# Side-chain changes in a nanobody designed against an LYR protein

The target was a Complex 1 LYR protein domain-containing protein from Euteleostomi, and the sequence used may represent a single domain. The site was largely helical and mixed aromatic and aliphatic side chains with charged ones.

Target sequence: MAASSRAQVLDLYRAMLRESKRFSAYNYRTYAVRRIRDAFRENKNVKDPVEIQTLVNKAKRDLGVIRRQA

Starting nanobody (VHH, 123 residues): QVQLVESGGGLVQPGGSLRLSCAASGFTFSKHSMTWVRQAPGKGPEWIATIQSNGNTDYDDSTKGRFTISRDNAKNTLYLQMTSLKPEDTALYYCAKDEFDIVGLPASDPAYRGPGTQVTVSS

In silico complex, binder last:
């Protein structure tokens, strides 16, 4: 369960990085990539299953926002 | 309805200082990341700085050390203290609410940003 959820978080992180590289403004794109990396680092040690599922849901929402803006 | 109103812009000489304010309403200010963005004529939008709900700050390298972002959650107000201003800092400065749950990136939707305040740095 935790390993599967962790893999899901990693996949969402990779998708966010991929989509954010489509931003056209260099300064914003650079910041967005850095912010996404920092967000992943801040959350990579979350172990509580409820918190992990919440993180997955929030990451899915954030990915959707990036796709709409890019 | 989200409302953001910037103030404090104006004409200033190189080397001068300005403090910008962004008054926020229509959302729970303390729970959101807030961002300053600028746009000069003929250029795309340029991210300046973001302050997270927990007070953590991030700055673009070009203004780091000269600009300070801060917030007063009791007054629902975001600030940008600018010092050592240069002609290349001339731009429309606007604040933006985040549109994200974890990454804290500013919204691009005009509904989540203010109309801006003009800063002109010229002799």
């Amino acid at each position: 369960m935790a390993a599967s959820s962790r893999a899901q978080v990693l996949d969402l992180y990779r998708a966010m990085l991929r989509e954010s590289k489509r931003f056209s403004a260099y300064n914003y794109r650079t910041y967005a990539v850095r912010r996404i990396r920092d967000a992943f680092r801040e959350n990579k040690n979350v172990k509580d299953p409820v918190e992990i599922q919440t993180l997955v849901n929030k990451a899915k929402r954030d990915l959707g926002v990036i796709r709409r803006q890019a | 309805q989200v409302q953001l109103v910037e103030s404090g812009g104006g004409l200033v000489q190189p080397g001068g200082s300005l403090r910008l304010s962004c008054a926020a309403s229509g959302f729970t200010f303390s729970k959101h990341s807030m961002t300053w963005v600028r746009q000069a004529p003929g250029k795309g939008p340029e991210w300046i700085a973001t302050i997270q709900s927990n007070g953590n700050t991030d700055y673009d390298d070009s203004t780091k050390g000269r600009f300070t972002i801060s917030r007063d959650n009791a007054k629902n107000t975001l600030y940008l203290q600018m010092t050592s201003l240069k002609p290349e800092d001339t731009a429309l400065y606007y604040c933006a609410k985040d549109e994200f749950d974890i990454v804290g990136l500013p919204a691009s939707d005009p509904a989540y940003r203010g109309p801006g305040t003009q800063v002109t740095v010229s002799s």

All structures and binding outcomes were computed predictions, not measurements. Residues are numbered sequentially along each chain, not by an antibody scheme. Each mutant was made from, and compared with, the best design up to that point, called the parent sequence.

## CDR3 positions 108 and 100

S108Y replaced a binder serine that touched only target Gln69. After this change, the binder was predicted to hold the target more tightly than the parent sequence did. Tyr108 lay against target Phe23, Ala25, Tyr28 and Gln69, with backbone hydrogen bonds to the last two. The ring probably covered a nonpolar patch beyond the reach of serine, outweighing contacts lost at binder Glu99. S108Y was carried forward.

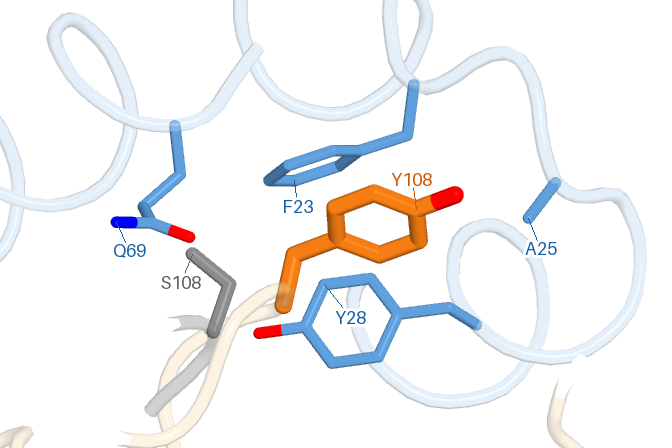
S108Y beside target Phe23, Ala25, Tyr28 and Gln69, with the old side chain in gray, the new one in orange and target residues in blue. The close-ups each come from a single predicted structure, whose polar contacts are dashed; the text counts only contacts that most of the models share.

Y108H put a smaller, more polar ring in place of the tyrosine spanning that patch. The prediction was a far worse binder. The pose shifted, and His108 touched only target Tyr28 and Gln69, without the backbone hydrogen bonds. Aromatic character alone was apparently insufficient.

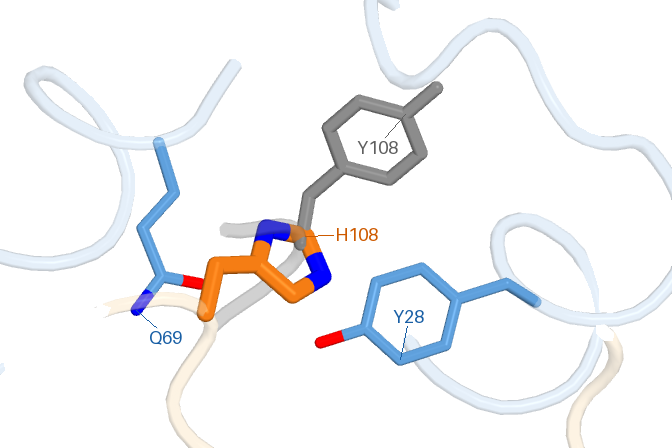
Y108H near target Tyr28 and Gln69, with the old binder overlaid on the new pose.

F100V shortened a binder side chain that rested on target Asp62, Val65 and Ile66. The computed consequence was greatly weakened binding. The mutant could not be placed reliably on the target, so its contacts were unknown. Valine, short and branched next to the backbone, may have failed to reach the helix or distorted the loop.

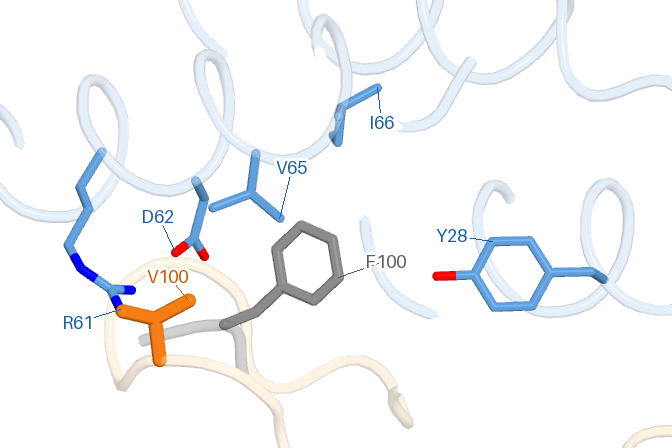
F100V overlaid on the parent pose, near target Asp62, Val65 and Ile66.

## The CDR2 edge

D58P removed a binder aspartate that lay against target Tyr31 and Arg34, forming a backbone hydrogen bond to the former and a salt bridge to the latter. With proline, the binder was expected to hold the target far more loosely than the parent sequence did. No dependable pose emerged. Proline lacks both the charge and a backbone NH, and it restricts the chain, so several causes were plausible.

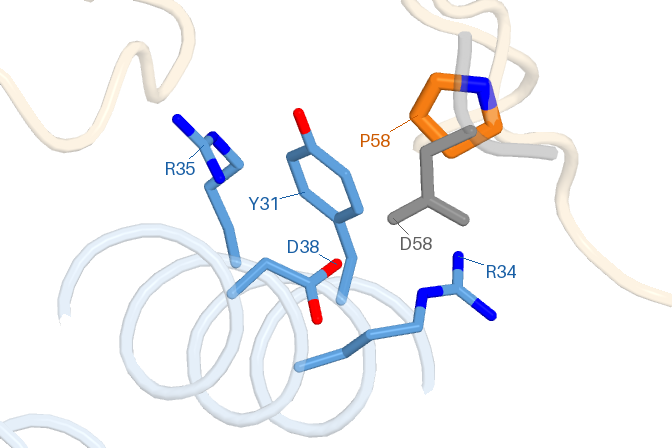
D58P with target Tyr31, Arg34, Arg35 and Asp38.

D58Y exchanged the same aspartate, which paired with target Arg34 but also sat near the like-charged Asp38, for a neutral ring. This gave a much worse predicted binder. Tyr58 only grazed target Arg34, Arg35, Asp38 and Glu42, and binder Tyr108 lost some of its contacts. Together, the mutants at position 58 suggested that the salt bridge was worth more than any relief from repulsion.

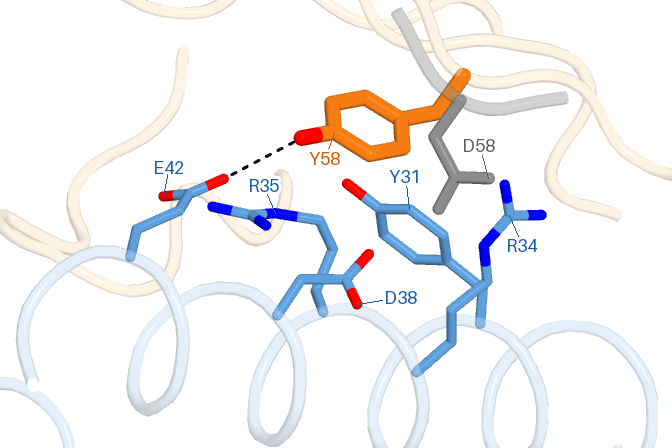
D58Y with target Arg34, Arg35, Asp38 and Glu42.

## The two flanks: positions 108 and 56

Y108L substituted an aliphatic side chain for the ring touching target Phe23, Ala25, Tyr28 and Gln69. The modelled consequence was weakened binding. Leu108 kept contact with Tyr28 and Gln69 but lost the other two residues and both backbone hydrogen bonds. Hydrophobicity did not seem to make up for the length and flat face of tyrosine.

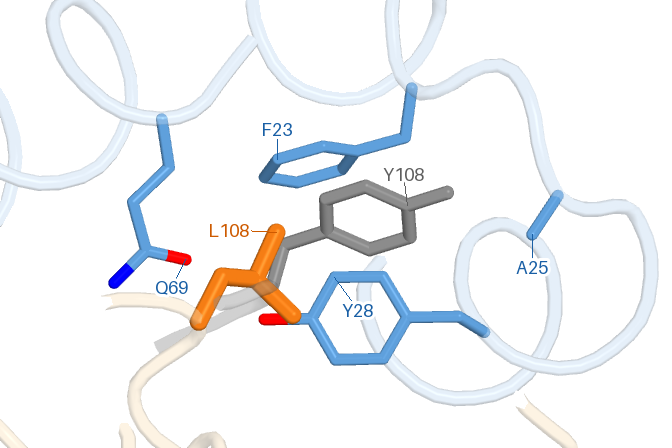
Y108L with target Phe23, Ala25, Tyr28 and Gln69.

N56V changed a CDR2 asparagine that only brushed target Glu42. Afterward, the binder's predicted hold was looser than that of the parent sequence. Val56 made no consistent target contact, while binder Trp47 lost packing against target Asn27 and Tyr28, and binder Asp58 lost its hydrogen bond to target Tyr31. The contacts of position 56 itself did not explain the result.

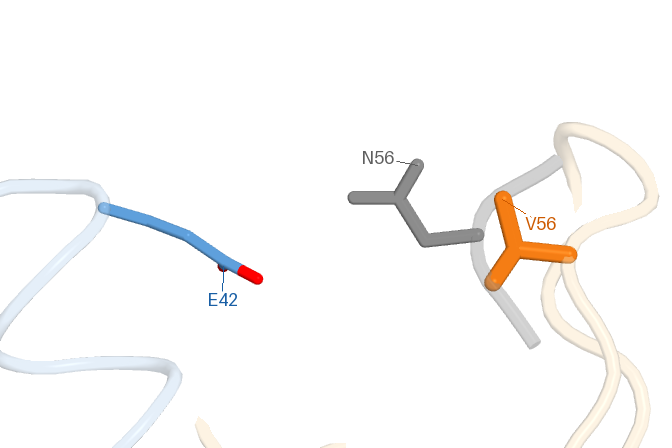
N56V near target Glu42.

## CDR3 around target Asp62

F100L replaced the binder phenylalanine lying on target Asp62, Val65 and Ile66. The prediction was a better binder. Leu100 touched the same residues, so the contacts offered no clear explanation. Leucine may have fitted the helix more comfortably than the rigid ring while keeping the reach that valine lacked. F100L joined S108Y in the parent sequence.

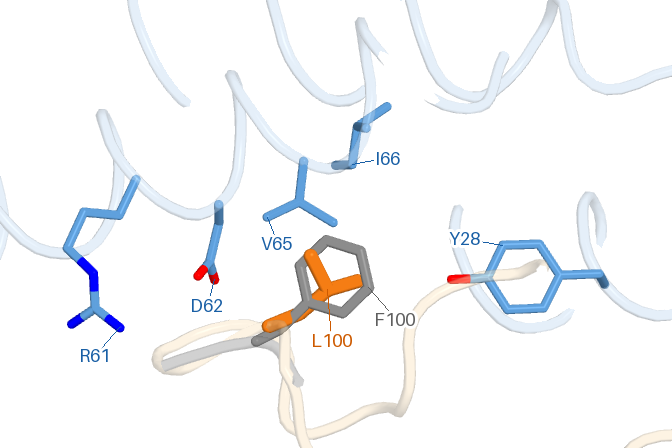
F100L with target Asp62, Val65 and Ile66.

I102Y enlarged a binder residue that contacted target Tyr13, Leu55, Lys58 and Ala59 and made a backbone hydrogen bond to Asp62. The computed consequence was strengthened binding. Tyr102 gave up target Tyr13, gained Met16 and Ala39, and retained the rest. It may have filled the space between the helices better than isoleucine, which branches close to the backbone. I102Y was also carried forward.

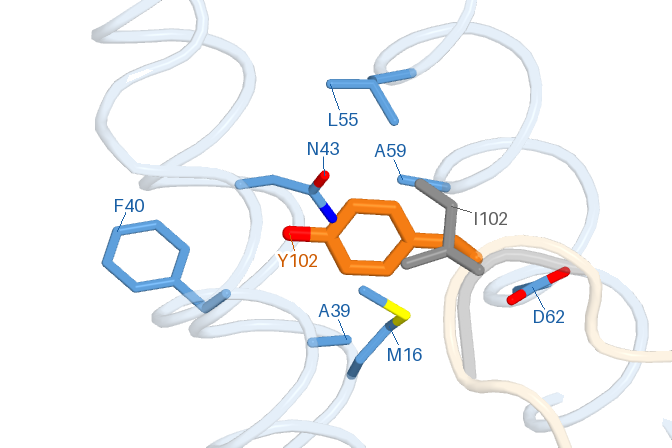
I102Y among target Met16, Ala39, Leu55, Ala59 and Asp62.

L100N introduced a polar side chain of similar size where leucine met target Asp62, Val65 and Ile66. After this change, the binder was modelled as holding the target more loosely than the parent sequence did. Asn100 left Val65 and Ile66, settled against target Lys58, and hydrogen-bonded to that residue's backbone and to Asp62. The new bonds apparently did not repay the lost nonpolar packing.

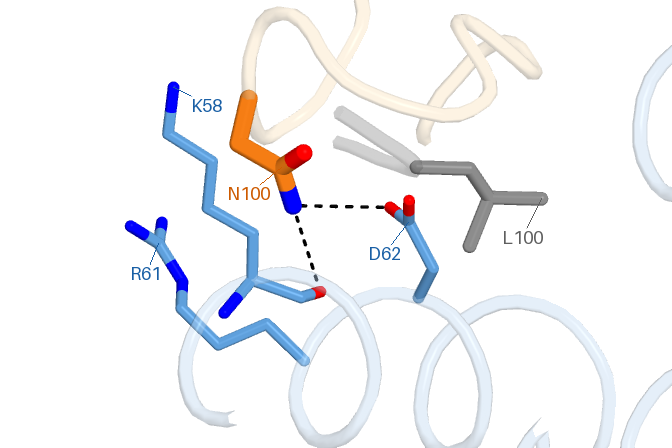
L100N near target Lys58, Arg61 and Asp62, with the old binder overlaid on the new pose.

## CDR3 from position 101 to 109

Y108L was made again, now alongside Leu100 and Tyr102, removing the ring from target Phe23, Ala25, Tyr28 and Gln69. The result was a worse predicted binder. Leu108 touched target Ala25, Tyr26 and Gln69 and kept the backbone hydrogen bond to Gln69, but lost Phe23 and Tyr28. In both backgrounds, leucine seemed able to cover only part of the patch.

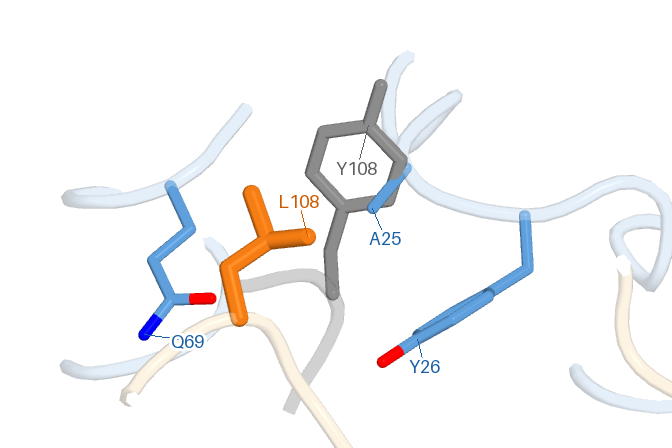
Y108L near target Ala25, Tyr26 and Gln69, with the old binder overlaid on the new pose.

D101G removed the side chain of a binder aspartate that lay on target Lys58, formed a salt bridge with Arg61 and made a backbone hydrogen bond to Asp62. The expected consequence was severely weakened binding. Gly101 scarcely reached Lys58 and Asp62. Loss of the charge pair and greater loop flexibility could both have contributed.

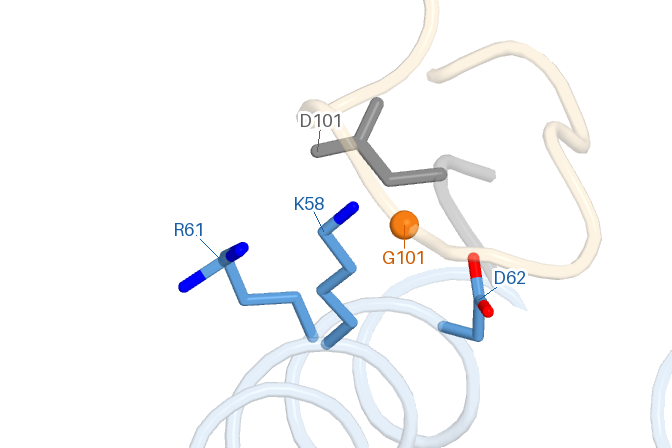
D101G with target Lys58, Arg61 and Asp62.

Y108P placed a compact, rigid residue where tyrosine had contacted target Phe23, Ala25, Tyr28 and Gln69. With this change, the binder was predicted to grip less tightly than the parent sequence. Pro108 still touched Phe23, Tyr28 and Gln69, but Ala25 and both backbone hydrogen bonds were lost. Among the residues tried here, only tyrosine combined the whole patch with both bonds, which probably accounted for its advantage.

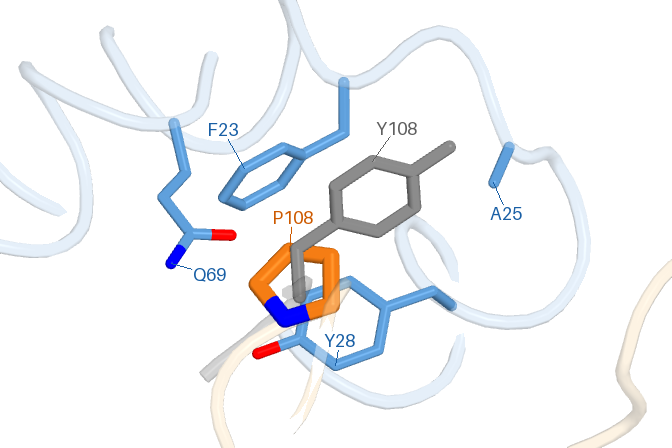
Y108P with target Phe23, Ala25, Tyr28 and Gln69.

D109T altered a binder aspartate linked to target Gln69 by a backbone hydrogen bond. Essentially no change in binding was predicted. Thr109 kept that bond, suggesting that the charge contributed little. The parent sequence retained Asp109.

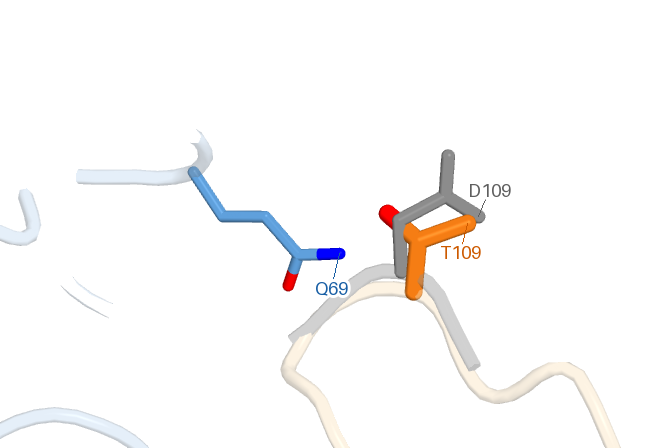
D109T beside target Gln69.

Y102L replaced the binder tyrosine seated among target Met16, Ala39, Leu55, Lys58 and Ala59. The modelled consequence was preserved binding. Leu102 lost Met16 and Leu55 but kept the others and the backbone hydrogen bond to Asp62. A ring therefore appeared unnecessary. Unlike isoleucine, both leucine and tyrosine branch farther from the backbone and reached Ala39, which may have mattered more. Tyr102 stayed in the parent sequence.

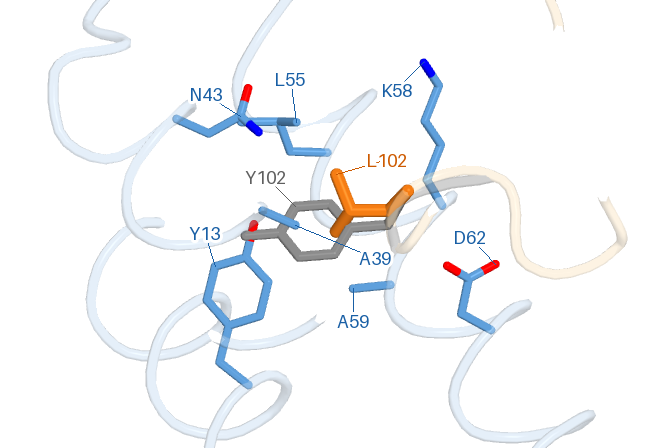
Y102L among target Ala39, Leu55, Lys58, Ala59 and Asp62.

## CDR2 position 59

Y59F removed the hydroxyl from a binder tyrosine that made a backbone hydrogen bond to target Arg34. Afterward, the binder was predicted to hold the target about as tightly as the parent sequence did. Phe59 kept the bond, so the hydroxyl appeared dispensable. The change was not carried forward.

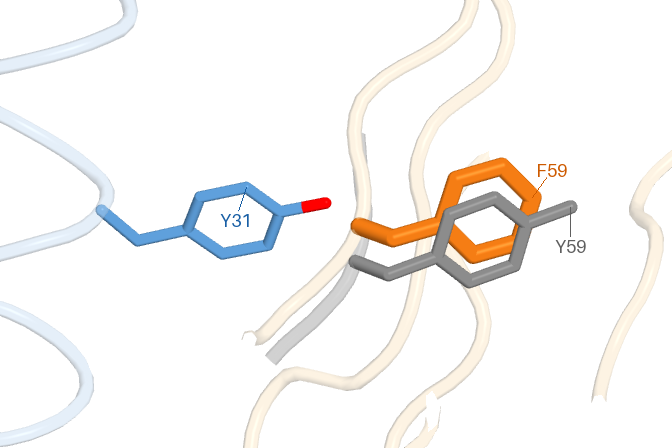
Y59F near target Tyr31.

## The interface as a whole

The best design overall carried F100L, I102Y and S108Y. It was predicted to bind far better than the starting nanobody, with a confidently modelled interface.

Final sequence: QVQLVESGGGLVQPGGSLRLSCAASGFTFSKHSMTWVRQAPGKGPEWIATIQSNGNTDYDDSTKGRFTISRDNAKNTLYLQMTSLKPEDTALYYCAKDELDYVGLPAYDPAYRGPGTQVTVSS

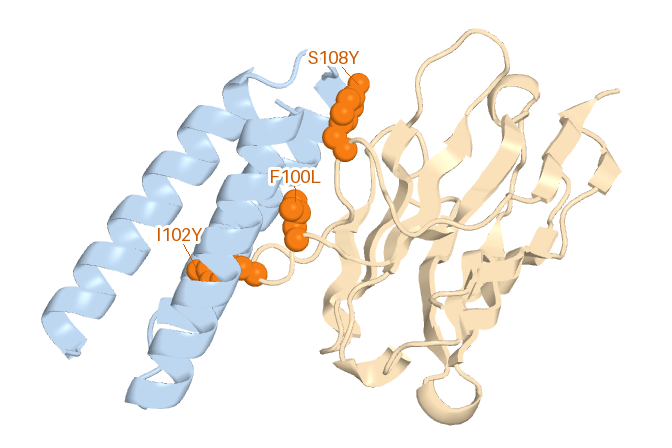
The final complex, with the target in pale blue, the binder in pale orange and side chains that differ from the start as orange spheres.

CDR3 carried most of the modelled interface. Binder Val103 and Leu105 lay along the target helix spanning Tyr31 to Ile36, and framework Trp47 met target Asn27, Tyr28 and Tyr31, although none of these binder positions was varied.

The predictions favored tyrosine at binder position 108 to span the patch around target Phe23 and Tyr28, leucine at 100 against target Val65 and Ile66, and tyrosine or leucine at 102 between the helices. They also favored keeping binder Asn56, along with the aspartates at 58 and 101 opposite target Arg34 and Arg61. Positions 59 and 109, which engaged through backbone hydrogen bonds, tolerated the changes tried. The choices to avoid, by the same predictions, were a smaller residue at 108, a short branched or polar one at 100, and the loss of either salt bridge.